The target was an ADP-ribose pyrophosphatase from Clostridiales Family XVII. Incertae Sedis: METRRGPGRQVFRGRALAVRVDPVWVRGRPATREVVERVPAVAVVAEAARRRLVVIRQWRWAVGEPLWEIPAGKIDAGEAALTAAVRELQEETGFLAGDCRPVLSMYPSPGYTTERIDLFYARDLRAGAPQPDEEEEIGVELWDEDRIRRALAAGEVRNAVTLLGLYWWLDQMRG

The starting design was a 76-residue minibinder: SRSTGPGGRIDRREEAAFNRRFRAVFEYYRRRLRHAKKKMRLAAEAGDAETFRFYKAEFERLTREYIPAAEALLDR

This is the structural model for those sequences.
């Protein structure tokens, strides 16, 4: 077990993340740990009629590519994760979930970030008032099982949370 | 069960056509709603009540059109 050697020092604070450097003991030797602080987030496997899933396309600056993703976003301060899941789905797509339940919780990259992502499964989608962000351009599609399997086989999905959500959904269909 | 012949190709064509229509509806309304929101914000900042009311009415009209169009696609 690693233990704290002294107080951490925040070395950066931005809109999307903060960075902290922690002095620690590792097997009795001094070391440092660089930690990217992120608030928790939600991601949503959202199922429309005829077993089609909502998938969005976003430019991801950090990797310089557009990615296919399930809807996802940060949990606001004081907001329950379920509320955030329903809200993020609506904001990004205009869809309202009639039913939404938790599936699992994950750390996408615990080697350097505090980020936790809570995965939800939403069903009985209806159209609601869109809440477009002035700064975002988001494509939206509905993928049936065959399209999902083709995308996975072709390596078209490269977002870890989306891979997990799509494979989880396919596994539910098996049984 | 799944057909190994033309059924897969037919399914891909139907899927592609569906998503073209879906993207067209979604992109059309999202872009226009985003524009109306921006215009409302700028009008509010400028104290231009007439322009604000115009784009608020546009946002509401676009929303009323979007909902049934999106519902029709979600039900397919």
């Amino acid at each position: 077990m690693e233990t704290r050697r002294g107080p951490g020092r925040q070395v950066f604070r931005g809109r999307a993340l903060a960075v902290r450097v922690d002095p620690v003991w590792v097997r009795g030797r001094p070391a440092t740990r660089e930690v990217v602080e992120r608030v928790p987030a939600v991601a949503v496997v959202a199922e429309a009629a005829r077993r089609r899933l909502v998938v969005i396309r976003q430019w991801r600056w950090a990797v310089g590519e557009p990615l296919w993703e399930i809807p996802a976003g940060k949990i606001d301060a004081g907001e329950a994760a379920l509320t955030a899941a329903v809200r993020e789905l609506q904001e990004e797509t205009g869809f309202l979930a009639g039913d939404c339940r938790p599936v699992l919780s994950m750390y996408p990259s615990p080697g350097y970030t505090t980020e936790r992502i809570d995965l939800f499964y939403a069903r009985d989608l209806r159209a609601g008032a869109p809440q477009p962000d002035e700064e975002e351009e988001i494509g939206v599609e509905l993928w049936d099982e065959d399209r999902i399997r083709r995308a996975l086989a072709a390596g078209e999905v490269r977002n870890a949370v989306t891979l997990l959500g799509l494979y989880w959904w396919l596994d539910q269909m098996r049984g | 069960s799944r057909s190994t012949g033309p059924g897969g190709r037919i399914d891909r064509r139907e899927e592609a056509a569906f998503n073209r229509r879906f993207r067209a509806v979604f992109e059309y309304y999202r872009r226009r709603l985003r524009h109306a929101k921006k215009k409302m914000r700028l009008a509010a900042e400028a104290g231009d009540a007439e322009t604000f009311r115009f784009y608020k009415a546009e946002f509401e009209r676009l929303t009323r059109e979007y909902i049934p169009a999106a519902e029709a696609l979600l039900d397919r």

The site on the target ran from an acidic loop around Glu134, past Pro130 and Pro132, across nonpolar strand residues Phe95, Val140 and Leu142, to arginines including Arg50, Arg52, Arg147 and Arg150. The binder's first helix spanned this surface, while its second followed target residues Arg126 to Pro130. All structures and verdicts on binding came from predictions of the interface, not from measurements.

The first variant, R76E, was more likely to bind than the start, by the model. The backbone of the binder's terminal Arg76 had hydrogen-bonded to target Arg50 and Arg52, and Glu76 kept only the Arg50 bond. The gain may have come from removing a positive side chain near those arginines. This variant became the working design.

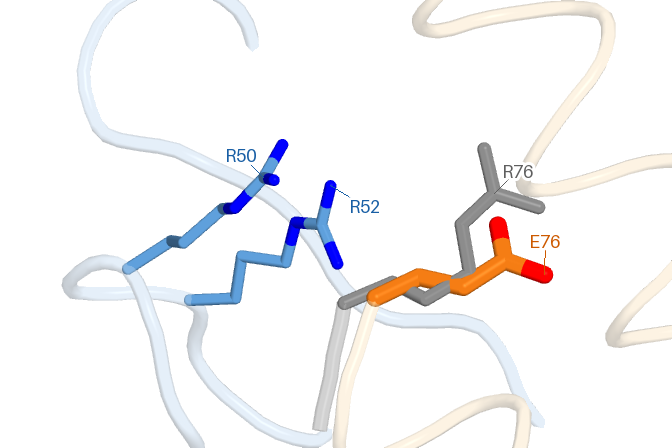
R76E is shown near target Arg50 and Arg52, with the old side chain gray, the new one orange and target residues blue. Each close-up shows one of several predicted models, with close polar atoms joined by dashes; the description keeps to bonds found in a majority of the models.

E71Q raised the predicted likelihood of binding again and was kept. On the second helix, Glu71 had rested against target Arg126 and Ala127 and hydrogen-bonded to the Ala127 backbone. Gln71 held on to Ala127 alone, while binder Leu74 gained a backbone hydrogen bond to target Arg52. An amide, able to both donate and accept hydrogen bonds, may have suited the target's backbone better.

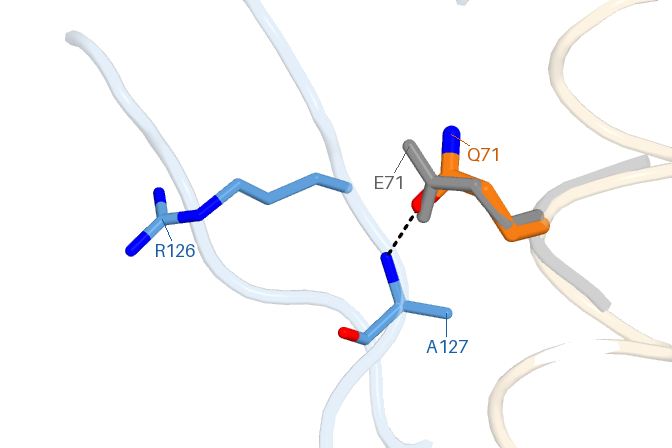
E71Q is shown with target Arg126 and Ala127.

With E76Q, the model judged the binder less likely to bind. Glu76 now only grazed target Arg50 and Arg52. Gln76 made a backbone hydrogen bond to Arg50, but the bond from binder Leu74 to Arg52 disappeared. Either that loss or the missing negative charge could have been responsible, and Glu76 stayed.

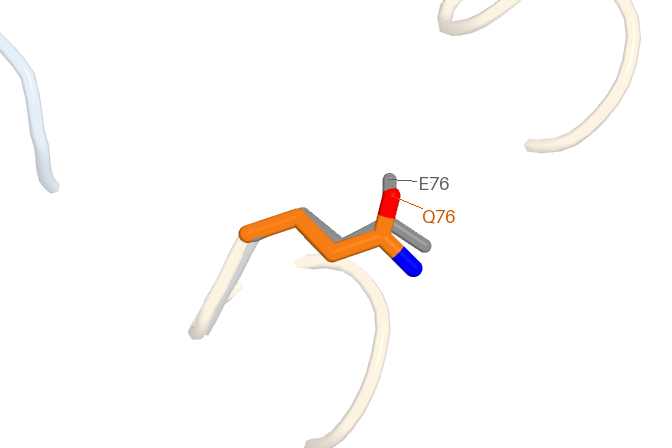
E76Q is shown with no target residue close enough to draw.

R30F produced a variant more likely to bind, by the model. On the first helix, Arg30 had hydrogen-bonded to the backbone of target Glu92 and touched Pro132 and Ile138. Phe30 instead lay against target Glu92, Thr93, Pro130 and Pro132, suggesting that the prolines offered a good nonpolar seat for an aromatic ring. Among other shifts, binder Arg34 gained contact with target Glu136 and Glu137, while binder Leu33 left target Pro130. The swap joined the working design.

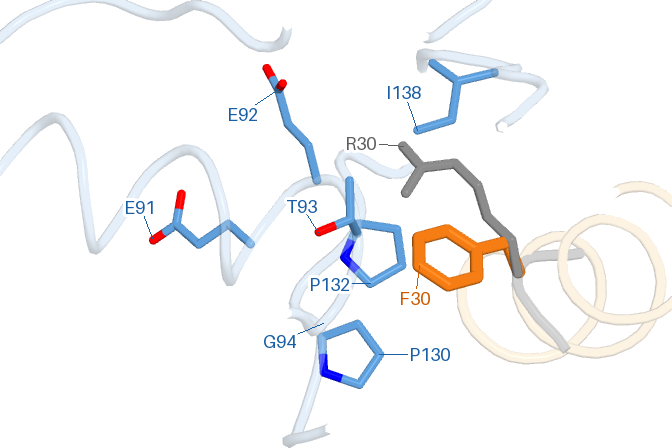
R30F is shown among target residues including Glu92, Thr93, Pro130, Pro132 and Ile138.

F26Y left the modelled chance of binding about the same. Binder Phe26 had contacted target Thr93, Phe95 and Val140. Tyr26 kept Val140, moved toward Ile138 and Gly139, and hydrogen-bonded to the target's Glu92 backbone. The new polar contact seemed to make an even trade for the old packing, and Phe26 remained.

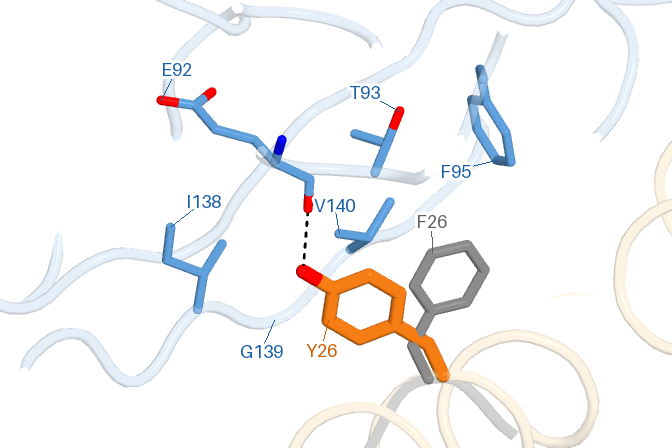
F26Y is shown with target Glu92, Thr93, Phe95 and Ile138 to Val140.

The L74G variant was far less likely to bind, by the model, and was dropped. Near the end of the second helix, Leu74 had nestled against target Phe95, Arg126 and Ala127, whereas Gly74 scarcely reached target Ala49. Removing the side chain probably uncovered an important nonpolar patch, and glycine may also have loosened the helix.

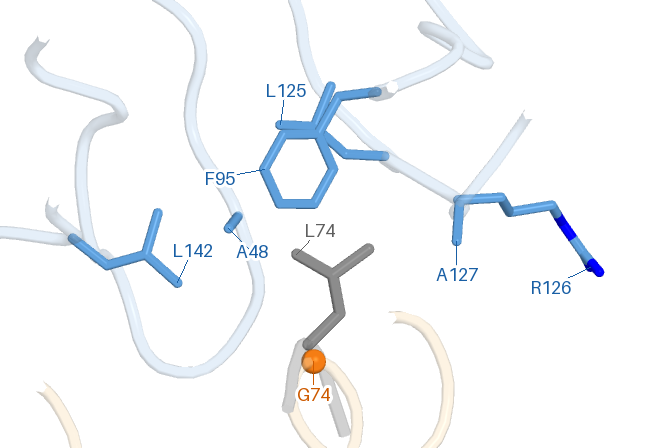
L74G is shown amid target residues including Phe95, Arg126, Ala127 and Leu142.

R12D+K38H made no clear difference to predicted binding. Binder Arg12 had formed a salt bridge with target Asp146 while lying close to the like-charged Arg150, and Asp12 paired with Arg150 instead. Farther along the first helix, His38 hydrogen-bonded to target Glu134, which Lys38 had hardly touched. Despite these plausible contacts, the pair was not carried forward.

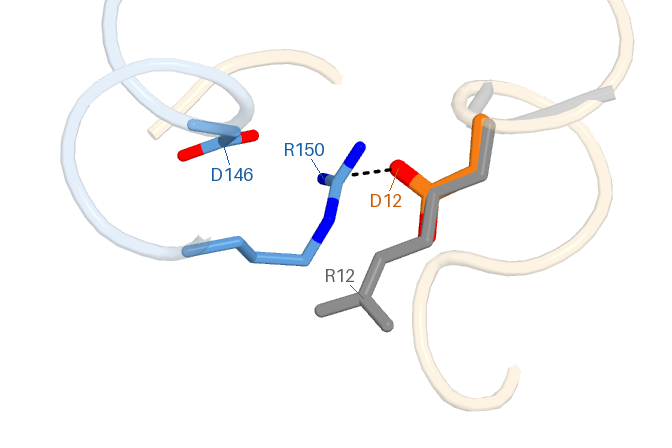
R12D is shown with target Asp146 and Arg150.

E76Q, tried again with Phe30 in place, was about as likely to bind as the working design, by the model. Both residues made the backbone hydrogen bond to target Arg50, though binder Arg34 lost its hold on target Glu136. The terminal negative charge appeared dispensable here, but the working design kept Glu76.

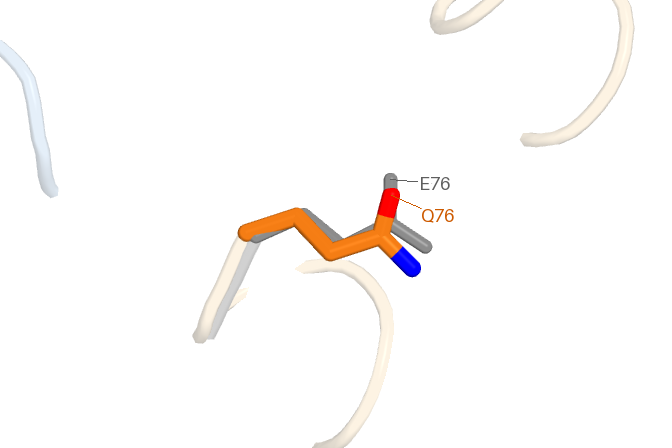
E76Q is shown without target residues, none being near enough.

After D11R, the computed likelihood of binding was essentially unchanged. Neither side chain at this first-helix position made steady contact with the target, which probably explained why reversing the charge was tolerated. Asp11 was retained.

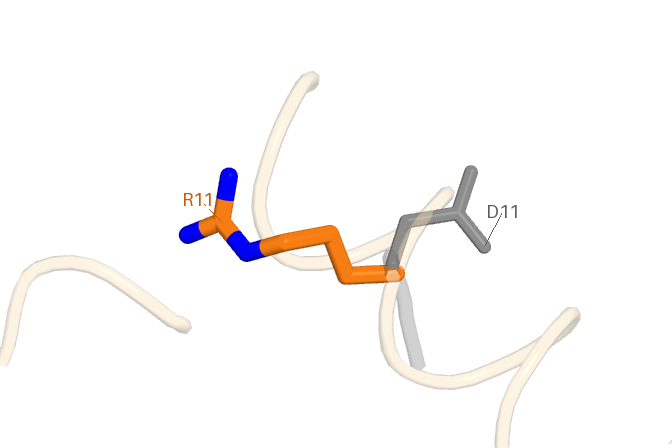
D11R is shown with no target residue in drawing range.

F26Y+L33S made binding less likely, by the model, and was set aside. Tyr26 again bonded to the target's Glu92 backbone and left Phe95, while Ser33 touched target Pro132 as Leu33 had. Other contacts shifted, with binder Phe30, Phe59 and Gln71 losing packing against target Glu92, Gln131 and Ala127, respectively. Since F26Y alone had been neutral, the small, polar serine was the likelier cause, by itself or together with the tyrosine.

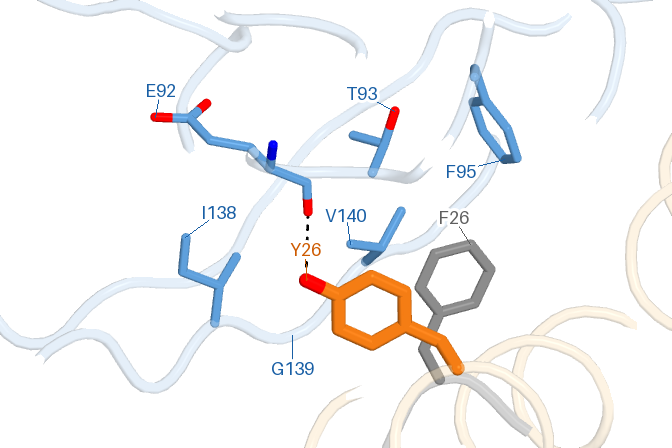
F26Y is shown beside target Glu92, Thr93, Phe95 and Ile138 to Val140.

For R41N, the model found binding about equally likely. Binder Arg41 had formed a salt bridge with target Glu134, which the shorter Asn41 only brushed, and binder Lys37 lost its bond to the target's Pro132 backbone. These contacts at the end of the first helix apparently contributed little. Arg41 stayed.

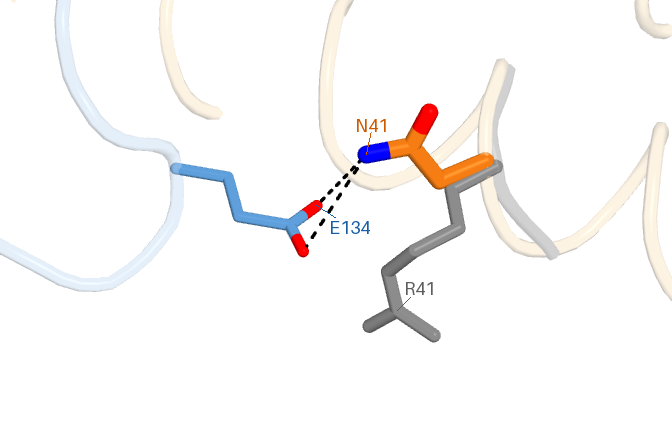
R41N is shown with target Glu134.

F22V+Y66F was more likely to bind, by the model, and both swaps entered the working design. On the first helix, Val22 kept the contacts of Phe22 with target Val140 and Leu142 but exchanged Phe95 for Glu141. On the second, Phe66 still lay against target Pro130, without the hydrogen bond Tyr66 had made to the Thr93 backbone. Less bulk, or no longer burying a hydroxyl, may have eased the fit, but neither swap was tested alone.

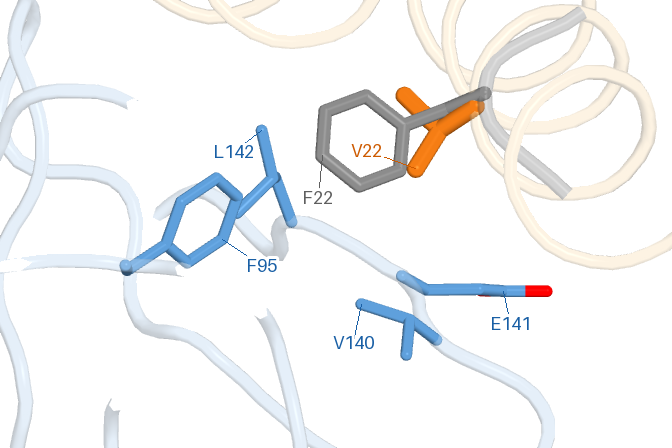
F22V is shown with target Phe95, Val140, Glu141 and Leu142.

N19I+K37S left the binder neither more nor less likely to bind, by the model. Ile19 gave up the hydrogen bond of Asn19 to the target's Leu142 backbone, kept Glu141 and added contact with Trp143 and Arg147. Ser37 lost the bond of Lys37 to the target's Pro132 backbone. Added packing may have offset the lost bonds, and neither swap was kept.

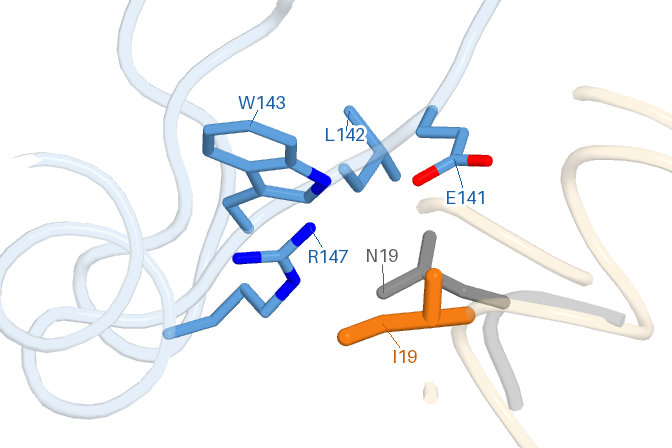
N19I is shown with target Glu141, Leu142, Trp143 and Arg147.

E76Q, now alongside Val22 and Phe66, again left the predicted chance of binding level. The bond to target Arg50 persisted, as expected for one made through the binder's backbone. Glu76 remained.

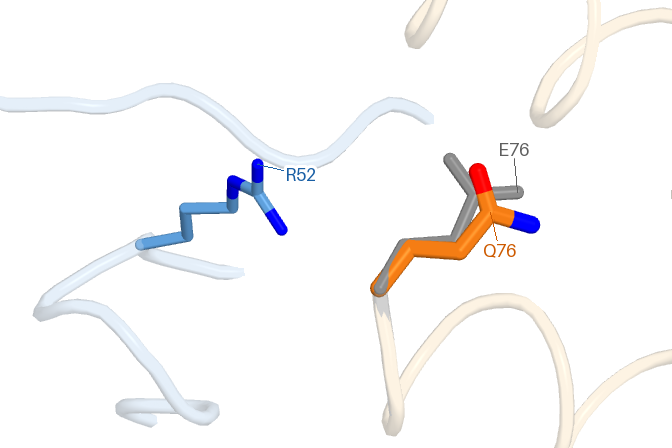
E76Q is shown near target Arg52.

The model rated L74W less likely to bind. Trp74 kept the leucine's contacts with target Phe95, Arg126 and Ala127 and also reached Leu142. However, binder Phe26 lost contact with target Phe95, and binder Arg12 lost its salt bridge to target Asp146. The large ring may have crowded the interface, and Leu74 was retained.

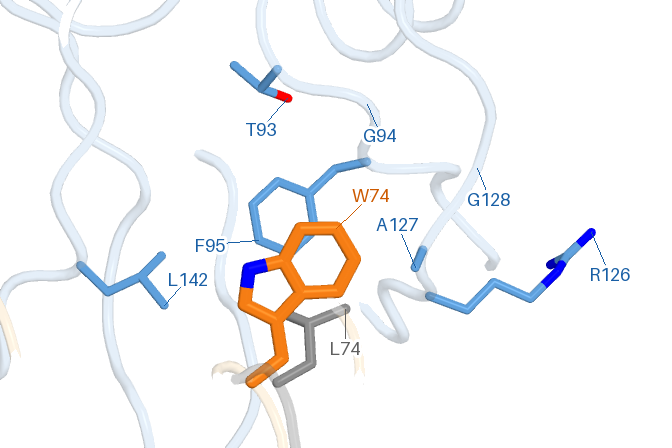
L74W is shown among target residues including Phe95, Arg126, Ala127 and Leu142.

R23Y was about as likely to bind as the working design, by the model. Binder Arg23 had formed a salt bridge with target Glu141. Tyr23 instead leaned on target Trp68, Gly139 and Glu141, with a hydrogen bond between its backbone and that of Val140. The two arrangements seemed interchangeable, and Arg23 stayed.

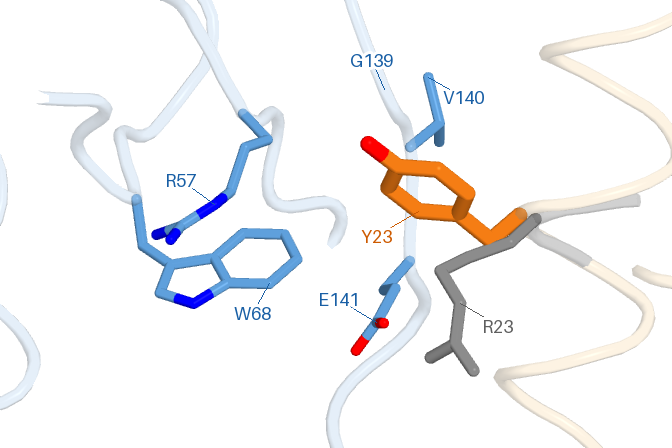
R23Y is shown with target Arg57, Trp68, Gly139, Val140 and Glu141.

The best design carried F22V+R30F+Y66F+E71Q+R76E. It had a confidently predicted interface and was far more likely to bind than the start, by the model.

Its sequence was: SRSTGPGGRIDRREEAAFNRRVRAVFEYYFRRLRHAKKKMRLAAEAGDAETFRFYKAEFERLTREFIPAAQALLDE

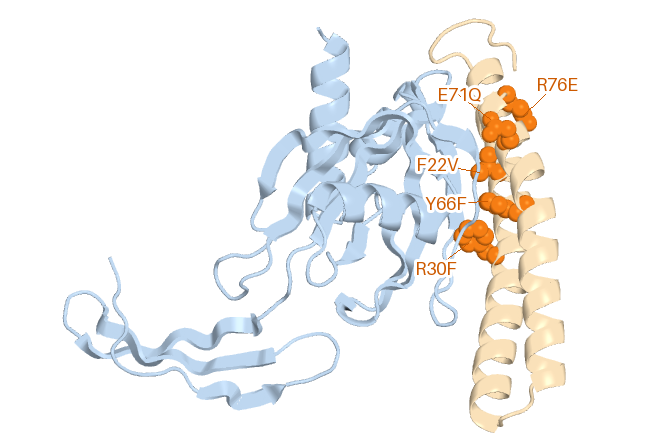
The final complex is shown with the target pale blue, the binder pale orange and the side chains changed by F22V+R30F+Y66F+E71Q+R76E as orange spheres.

Overall, the predictions favored nonpolar side chains of a fitting size in the middle of the site. Binder position 30 preferred phenylalanine to arginine against target Pro130 and Pro132. Position 74 did best with leucine against target Phe95, Arg126 and Ala127, while position 26 accepted either phenylalanine or tyrosine beside target Val140. Binder Val22 and Phe66 were supported only as a pair. Among polar positions, the model favored glutamine at 71 against the target's Ala127 backbone, and glutamate at 76 near target Arg50 and Arg52, though glutamine matched it in later designs. The swaps tried at binder positions 11, 12, 19, 23, 37, 38 and 41, some only in pairs, made little difference. The predictions argued against tryptophan and especially glycine at 74, arginine at 76, and serine at 33 alongside Tyr26.